# A nanobody against a helical face of a Glycomyces chemotaxis protein

The surface covered by this nanobody lay along two helical stretches of a methyl-accepting chemotaxis protein from Glycomyces. Alanines and serines filled much of it, alongside a few larger hydrophobic residues, some amides and several glutamates.

The target sequence, possibly a single domain of the protein, was: MASIDEVIASISANLDSVNELQGQIEASKAQVEEVLGQVQSLGIEAAANTLSVSKEQLEESSAMAAALVSKLEESRNSAETAKQA

The starting nanobody (VHH) was: QVQLVESGGGMVQPGGSLRLSCAASGFTSSDYYDSWVRRAPGKGPEWVSYILGRGSSTLYADSVKGRFTISRDNAKNTLYLQMNSLKPEDTALYYCARTPRKNILQRYWGQGTQVTVSS

Predicted starting complex, target first:
């Protein structure tokens, strides 16, 4: 059976992983922004509109990662409380 | 020199409404997620809502969806939480928080404002 310390460490590792993933989402958003600029300068309006939607969806995904960090911190706090019990 | 200052808390009856404000100062960009987090008596922190600094994306905890609305006035650099249909279980110390987009494990916190829902 895993110890409470092992549970807390596992949640902490997940927090680091979510932070890294959010960085990858931001990198994807930067790539979309770069291509969007190229498509706009070429006047390809349909592609520009679709890329703008993709950028907004990546911004939302990045915000969801921040909320996930908050949920994982709630879980870690609960585990820490059990250690004190 | 960054600072977050909450206000607007108080005592209200069940079914009532309150609007919380959070004034931000000293921040040099809008590259943050802003959020409200609450801490009920004897409990740990519970996130309530997030808003992207430009204001277009919002997320809510299930316990407050449809009752609470997060918003931001960028000209005033102020975050709001409109709380409607308040319940006794909404009683808590409410904090605003600002999370850098580059490191979502880091947060800047205010000192909190107390909301008490009691008949």
């Amino acid at each position: 059976m895993a110890s409470i310390d092992e549970v807390i460490a596992s949640i902490s590792a997940n927090l680091d992983s979510v932070n890294e993933l959010q960085g990858q989402i931001e990198a994807s958003k930067a790539q979309v922004e770069e291509v969007l600029g190229q498509v706009q300068s070429l006047g390809i309006e349909a592609a520009a509109n679709t890329l703008s939607v993709s950028k907004e969806q990546l911004e939302e995904s990045s915000a969801m990662a921040a909320a996930l960090v908050s949920k994982l911190e709630e879980s870690r706090n609960s585990a820490e409380t059990a250690k004190q019990a | 020199q960054v600072q977050l200052v909450e206000s607007g808390g108080g005592m209200v009856q069940p079914g009532g409404s309150l609007r919380l404000s959070c004034a931000a100062s000293g921040f040099t960009s809008s590259d943050y997620y802003d959020s409200w987090v609450r801490r009920a008596p004897g409990k740990g922190p519970e996130w309530v809502s997030y808003i992207l600094g430009r204001g277009s994306s919002t997320l809510y905890a299930d316990s407050v969806k449809g009752r609470f609305t997060i918003s931001r006035d960028n000209a005033k650099n102020t975050l709001y939480l409109q709380m409607n249909s308040l319940k006794p279980e909404d009683t808590a110390l409410y904090y605003c928080a600002r999370t850098p987009r580059k490191n979502i494990l880091q947060r800047y916190w205010g000192q909190g404002t107390q909301v008490t829902v009691s008949s």

All structures and binding outcomes here were computed, and none was measured. Residues are numbered sequentially along each chain, with no antibody numbering scheme. A script chose the changes, and each mutant was made from and compared with the parent sequence, meaning the best design up to that point.

## R101D/N103D/L105V

In the binder's CDR3, R101 formed a salt bridge with target E26, N103 hydrogen-bonded to target N19, and L105 rested on target L15, N19 and V69. In terms of predicted binding, R101D/N103D/L105V was a step backward from the parent sequence. No reliable pose emerged. Adding carboxylates against an acidic surface may have hurt, but the three changes could not be separated.

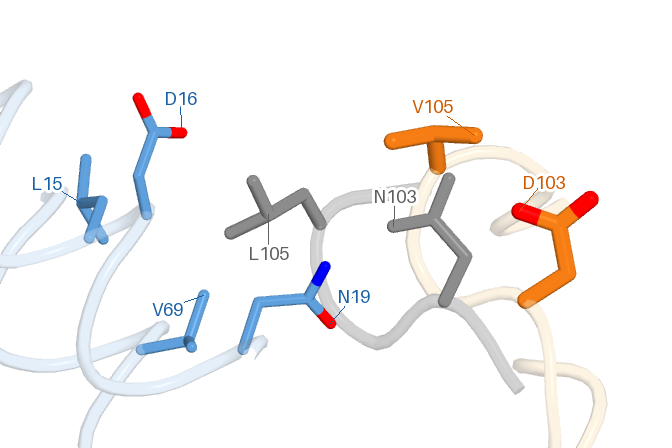
L105V and N103D laid onto the parent's pose, with old side chains gray, new ones orange, and target L15, D16, N19 and V69 blue. Here and below, any dashes link polar atoms that lie close in one sampled model; the text follows the consensus of the predictions, so the two can differ.

## L59Y/R101N/R107V

Binder L59, in CDR2, lay against target A63 and M64, while the CDR3 arginines R101 and R107 paired with target E26 and E73. The binder bearing L59Y/R101N/R107V was predicted to stick less well than the parent sequence. Its placement was uncertain; the lost positive charges and the bulkier ring were both plausible causes.

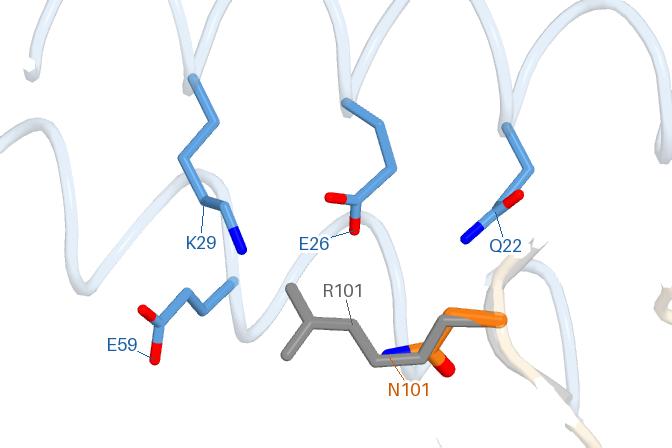
R101N laid onto the parent's pose, near target Q22, E26, K29 and E59.

## T99I

T99, in the binder's CDR3, had no persistent contact with the target. Computed binding strength for T99I seemed level with the parent sequence, so threonine stayed. Isoleucine did not engage the target either. Elsewhere, binder L52 and R101 gained contacts with target A63 and E59, while binder W47 and R107 lost theirs with target K71 and S70, perhaps an even trade.

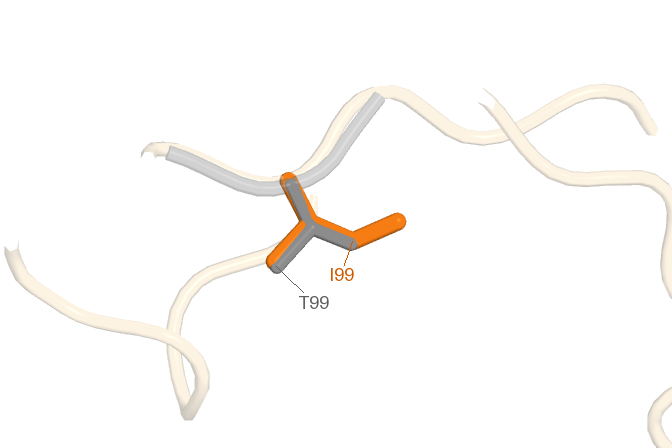
T99I, with no target residue close enough to be drawn.

## S57R/L59P/R101K

Binder S57, in CDR2, grazed target E60, L59 covered target A63 and M64, and R101 reached target E26. By the model's reckoning, S57R/L59P/R101K was a weaker binder than the parent sequence. It had no convincing bound arrangement. Proline may have disturbed the CDR2 strand, though either partner change could have contributed.

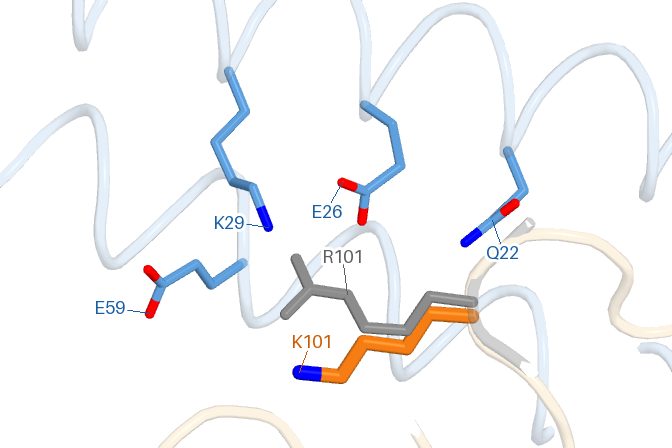
R101K with target Q22, E26, K29 and E59.

## N103V

This change put valine in place of the CDR3 asparagine that hydrogen-bonded to target N19. The prediction classed N103V as affinity-reducing. The complex could not be modelled with confidence, but valine's side chain cannot hydrogen-bond, so the amide pairing had probably helped to locate the loop.

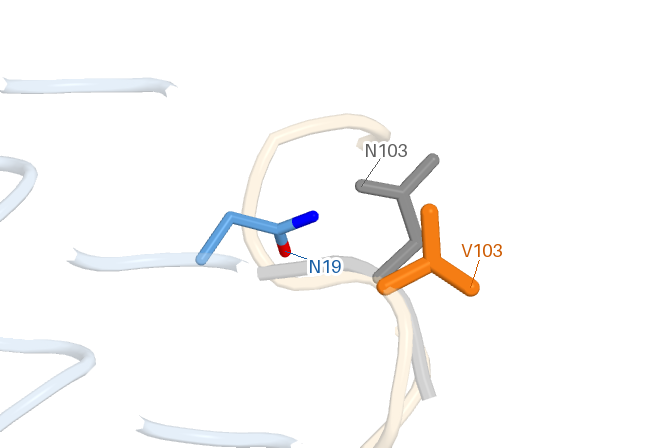
N103V beside target N19.

## S29F/R101K/I104P

Binder S29, in CDR1, made no lasting contact, and R101 paired with target E26. I104, in CDR3, sat among target V18, N19, Q22, A65, A66 and V69, with a backbone hydrogen bond to N19. For modelled binding, S29F/R101K/I104P was a step down from the parent sequence. No dependable pose was found. Proline lacks both isoleucine's reach and a backbone NH, which made it a suspect, although it was never tried alone.

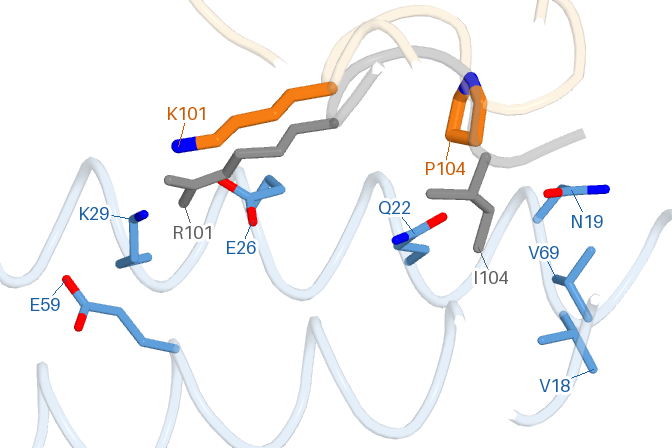
I104P and R101K with target V18, N19, Q22, E26, K29, E59 and V69.

## L59G

Here the binder's leucine over target A63 and M64 became glycine. The L59G binder was expected to hold the target less well than the parent sequence. Its position was unresolved. Glycine offers almost no hydrophobic surface and loosens the backbone, and either effect could have explained the loss.

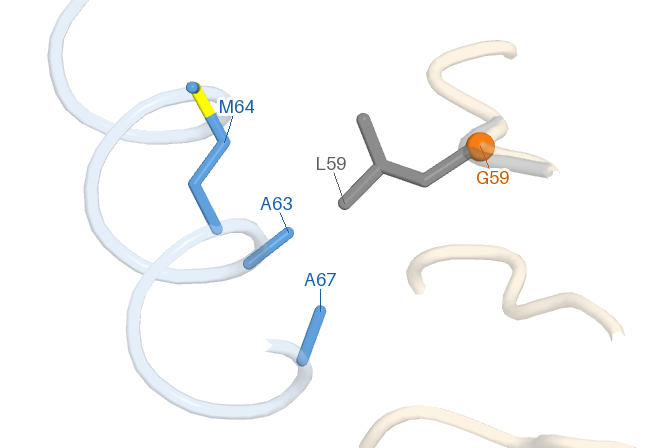
L59G laid onto the parent's pose, near target A63, M64 and A67.

## Y33F/Y50L/R107K

Binder Y33, in CDR1, covered target S62, A63 and A66 and hydrogen-bonded to Q22 and S62. Y50, in CDR2, lay on target A66, A67 and S70, bonding to S70 and the A66 backbone, and R107 engaged target S70 and E73. Predicted binding strength for Y33F/Y50L/R107K was far higher than for the parent sequence, and this mutant became the new parent.

F33 kept the ring's packing without its hydrogen bonds, L50 settled on target A63 and A66, and K107 retained only the E73 salt bridge. Framework W47 lost touch with target K71. The design thus improved while shedding hydrogen bonds. A buried hydroxyl must repay the cost of leaving water, so this alanine-rich patch may have preferred nonpolar partners, though no single change could take the credit here.

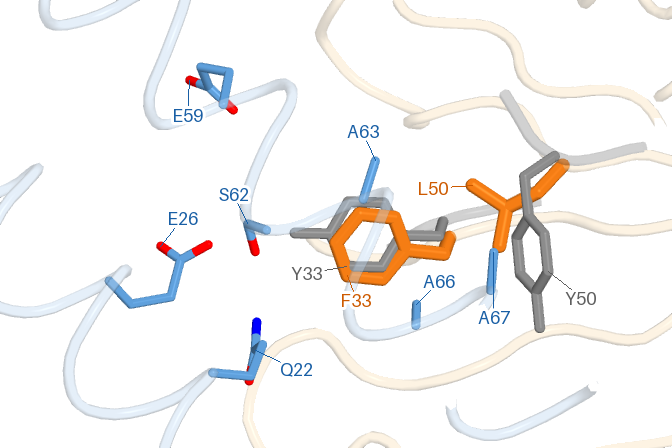
Y33F and Y50L with target Q22, S62, A63, A66, A67 and nearby residues.

## L59Y

In the new parent, binder L59 still lay on target A63 and M64. The model judged L59Y a far weaker binder than the parent sequence. It gave no trustworthy pose. Taken with the glycine result, this suggested a site suited to a medium aliphatic side chain, where tyrosine was too large or too polar.

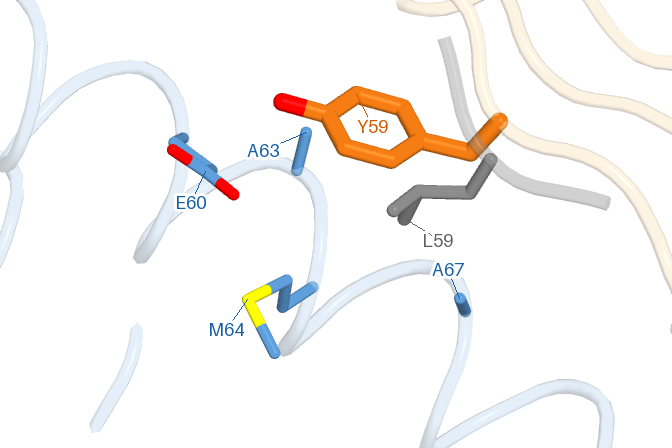
L59Y with target E60, A63, M64 and A67.

## S57V

Binder S57 only brushed target E60. S57V came out as affinity-enhancing in the prediction and was carried forward. Valine pressed against target E59, E60 and A63. Glutamates have nonpolar stems beneath their charges, and the branched side chain probably used these to extend the packed area.

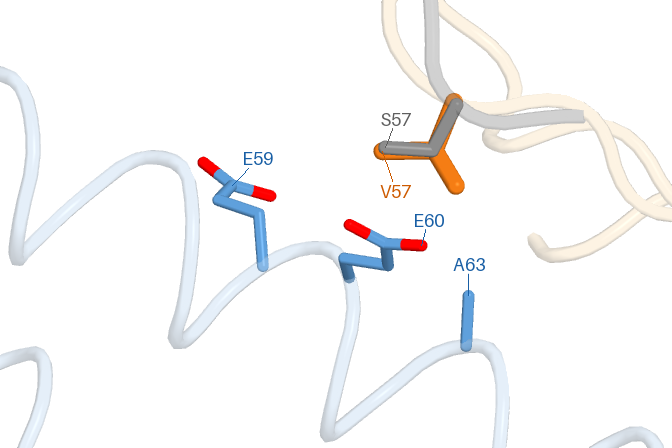
S57V with target E59, E60 and A63.

## F33Y/L50Y/K107R

These changes restored three starting residues while keeping V57. Binder F33 and L50 had shared target A63 and A66, and K107 had paired with target E73. In predicted binding, F33Y/L50Y/K107R was a large step backward from the parent sequence. Hydrogen bonds to target S62, S70 and the A66 backbone returned, but binder V57 lost target E59 and A63, and framework P45 lost target N77. The larger residues may have kept the binder from seating as closely.

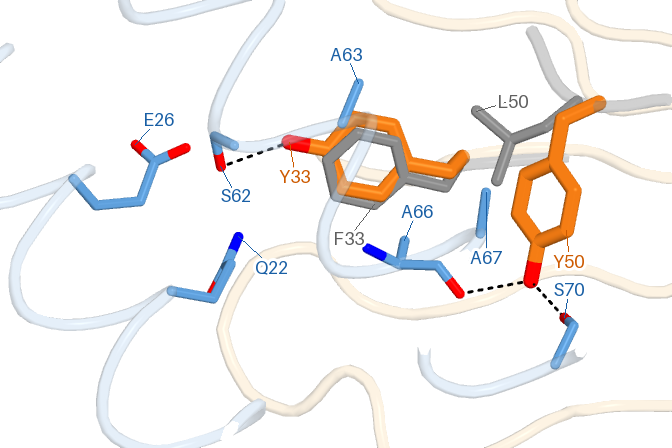
F33Y and L50Y with target Q22, E26, S62, A63, A66, A67 and S70.

## V57I

Binder V57 touched target E59, E60 and A63. The binder bearing V57I was predicted to stick about as well as the parent sequence, and valine was kept. Isoleucine held both glutamates but not A63, so its extra carbon apparently bought nothing.

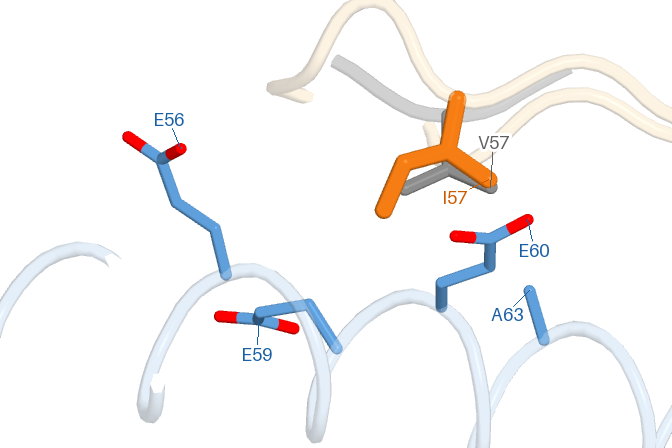
V57I with target E56, E59, E60 and A63.

## F33Y/L50Y/V57A

Binder F33 and L50 covered the target's central alanines, with V57 alongside on target E59, E60 and A63. Computed binding strength for F33Y/L50Y/V57A was far lower than for the parent sequence. The tyrosines again made hydrogen bonds, but A57 had no stable contact, and binder P45 and N103 lost their links to target N77 and N19. Because K107 was retained, a large loss evidently did not require arginine there; the tyrosines and the shortened residue 57 may both have contributed.

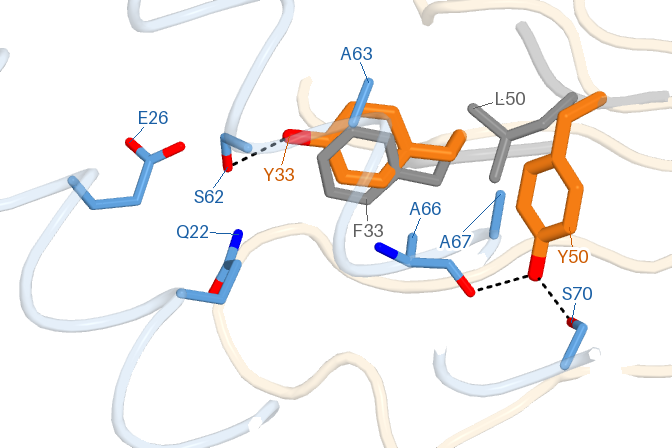
F33Y and L50Y in this mutant, with target Q22, E26, S62, A63, A66, A67 and S70.

## L52T

L52, in the binder's CDR2, leaned on target E59. By the model's reckoning, L52T was a far stronger binder than the parent sequence, and it became the parent. Threonine made only glancing contact with target E59 and A63, so the contacts did not explain the gain. Possibly a smaller, more polar residue relieved crowding beside the glutamate.

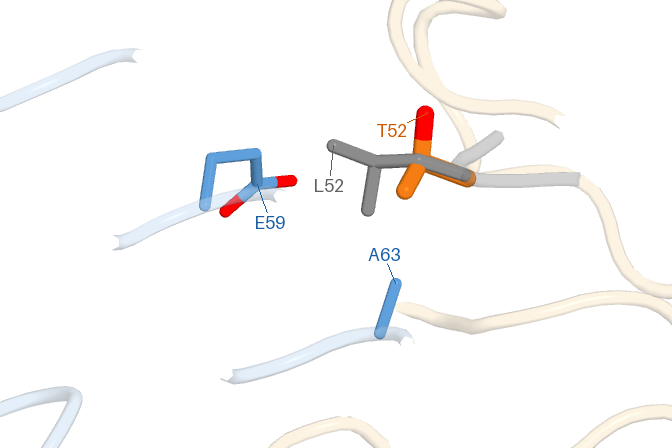
L52T with target E59 and A63.

## L105T

Binder L105 lay against target L15, N19 and V69. L105T was classed as neutral for predicted affinity and was not adopted. Threonine touched only N19, while binder K107 gained a hydrogen bond to target S70. Either the leucine's hydrophobic contacts mattered little or the new bond offset their loss.

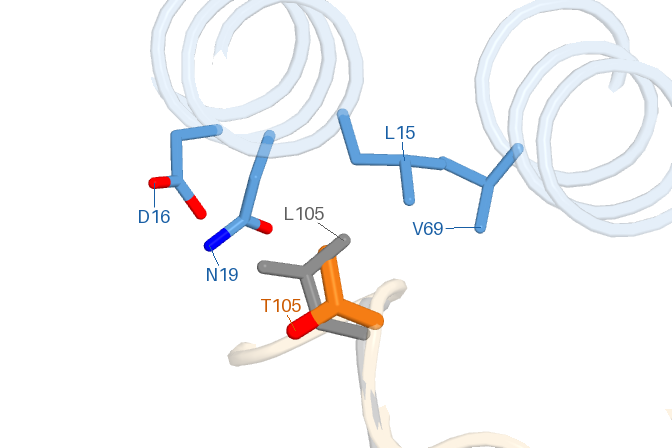
L105T with target L15, D16, N19 and V69.

## L50Y

Binder L50 now spanned target A63, A66 and A67. For modelled binding, L50Y was a step back from the parent sequence. Tyrosine regained its hydrogen bonds to target S70 and the A66 backbone, and binder K107 also bonded to S70, yet binder P45 and V57 came away from target N77 and A63. This isolated position 50 and suggested that leucine's fit was worth more than tyrosine's polar bonds.

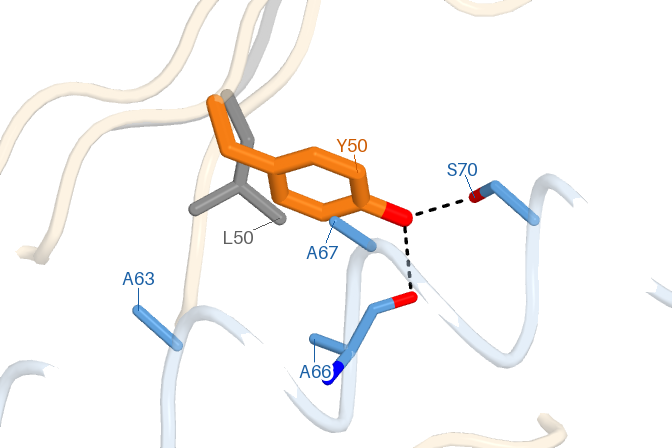
L50Y with target A63, A66, A67 and S70.

## R101E

Binder R101 by now formed salt bridges with target E26 and E59 and a backbone hydrogen bond to target Q22, while lying near the like charge of target K29. The R101E binder was predicted to stick less well than the parent sequence. The backbone bond survived and binder I104 gained contact with target V18, but both salt bridges disappeared and the new carboxylate sat close to E26. The target's acids apparently mattered more here than its lysine.

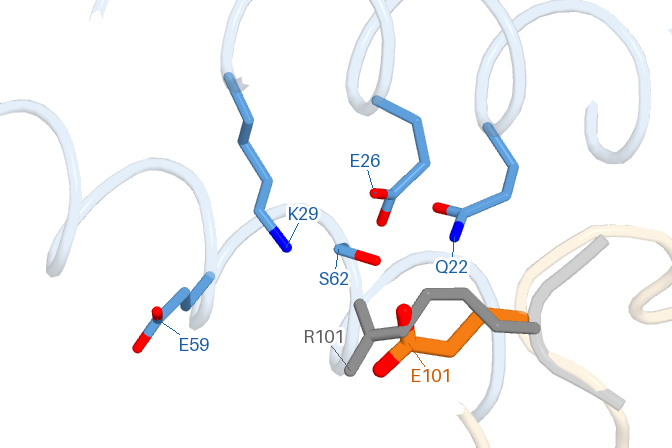
R101E with target Q22, E26, K29, E59 and S62.

## Y33F/Y50L/L52T/S57V/R107K and what the target favored

The best design carried these five changes, had a confidently modelled interface, and was predicted to bind far better than the start.

Its sequence was: QVQLVESGGGMVQPGGSLRLSCAASGFTSSDYFDSWVRRAPGKGPEWVSLITGRGSVTLYADSVKGRFTISRDNAKNTLYLQMNSLKPEDTALYYCARTPRKNILQKYWGQGTQVTVSS

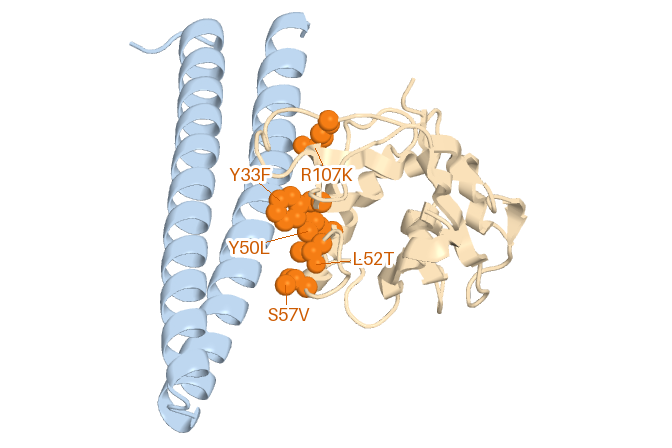
The whole final complex, with the target pale blue, the binder pale orange, and side chains that differ from the start as orange spheres.

The predictions favored a close-fitting nonpolar surface over target A63, A66 and A67, supplied by binder F33, L50, L59 and the unvaried framework W47. Leucine beat tyrosine at position 50, and both glycine and tyrosine at 59. F33 was compatible with this surface but was never tested alone. Beside target E59 and E60, the preference was for valine or isoleucine at binder position 57 and threonine over leucine at 52.

In CDR3, the favored design placed a positive R101 by target E26 and E59, the N103 amide on target N19, a hydrophobic I104 between the helices, and a positive K107 by target E73. Of these, only 101 and 103 were probed singly. Position 99 tolerated isoleucine and 105 tolerated threonine.

The predictions argued against an acid at binder position 101, against removing the amide at 103, and, less certainly, against proline at 59 or 104. They also disfavored adding hydrogen bonds over the alanine patch at the expense of neighboring packing.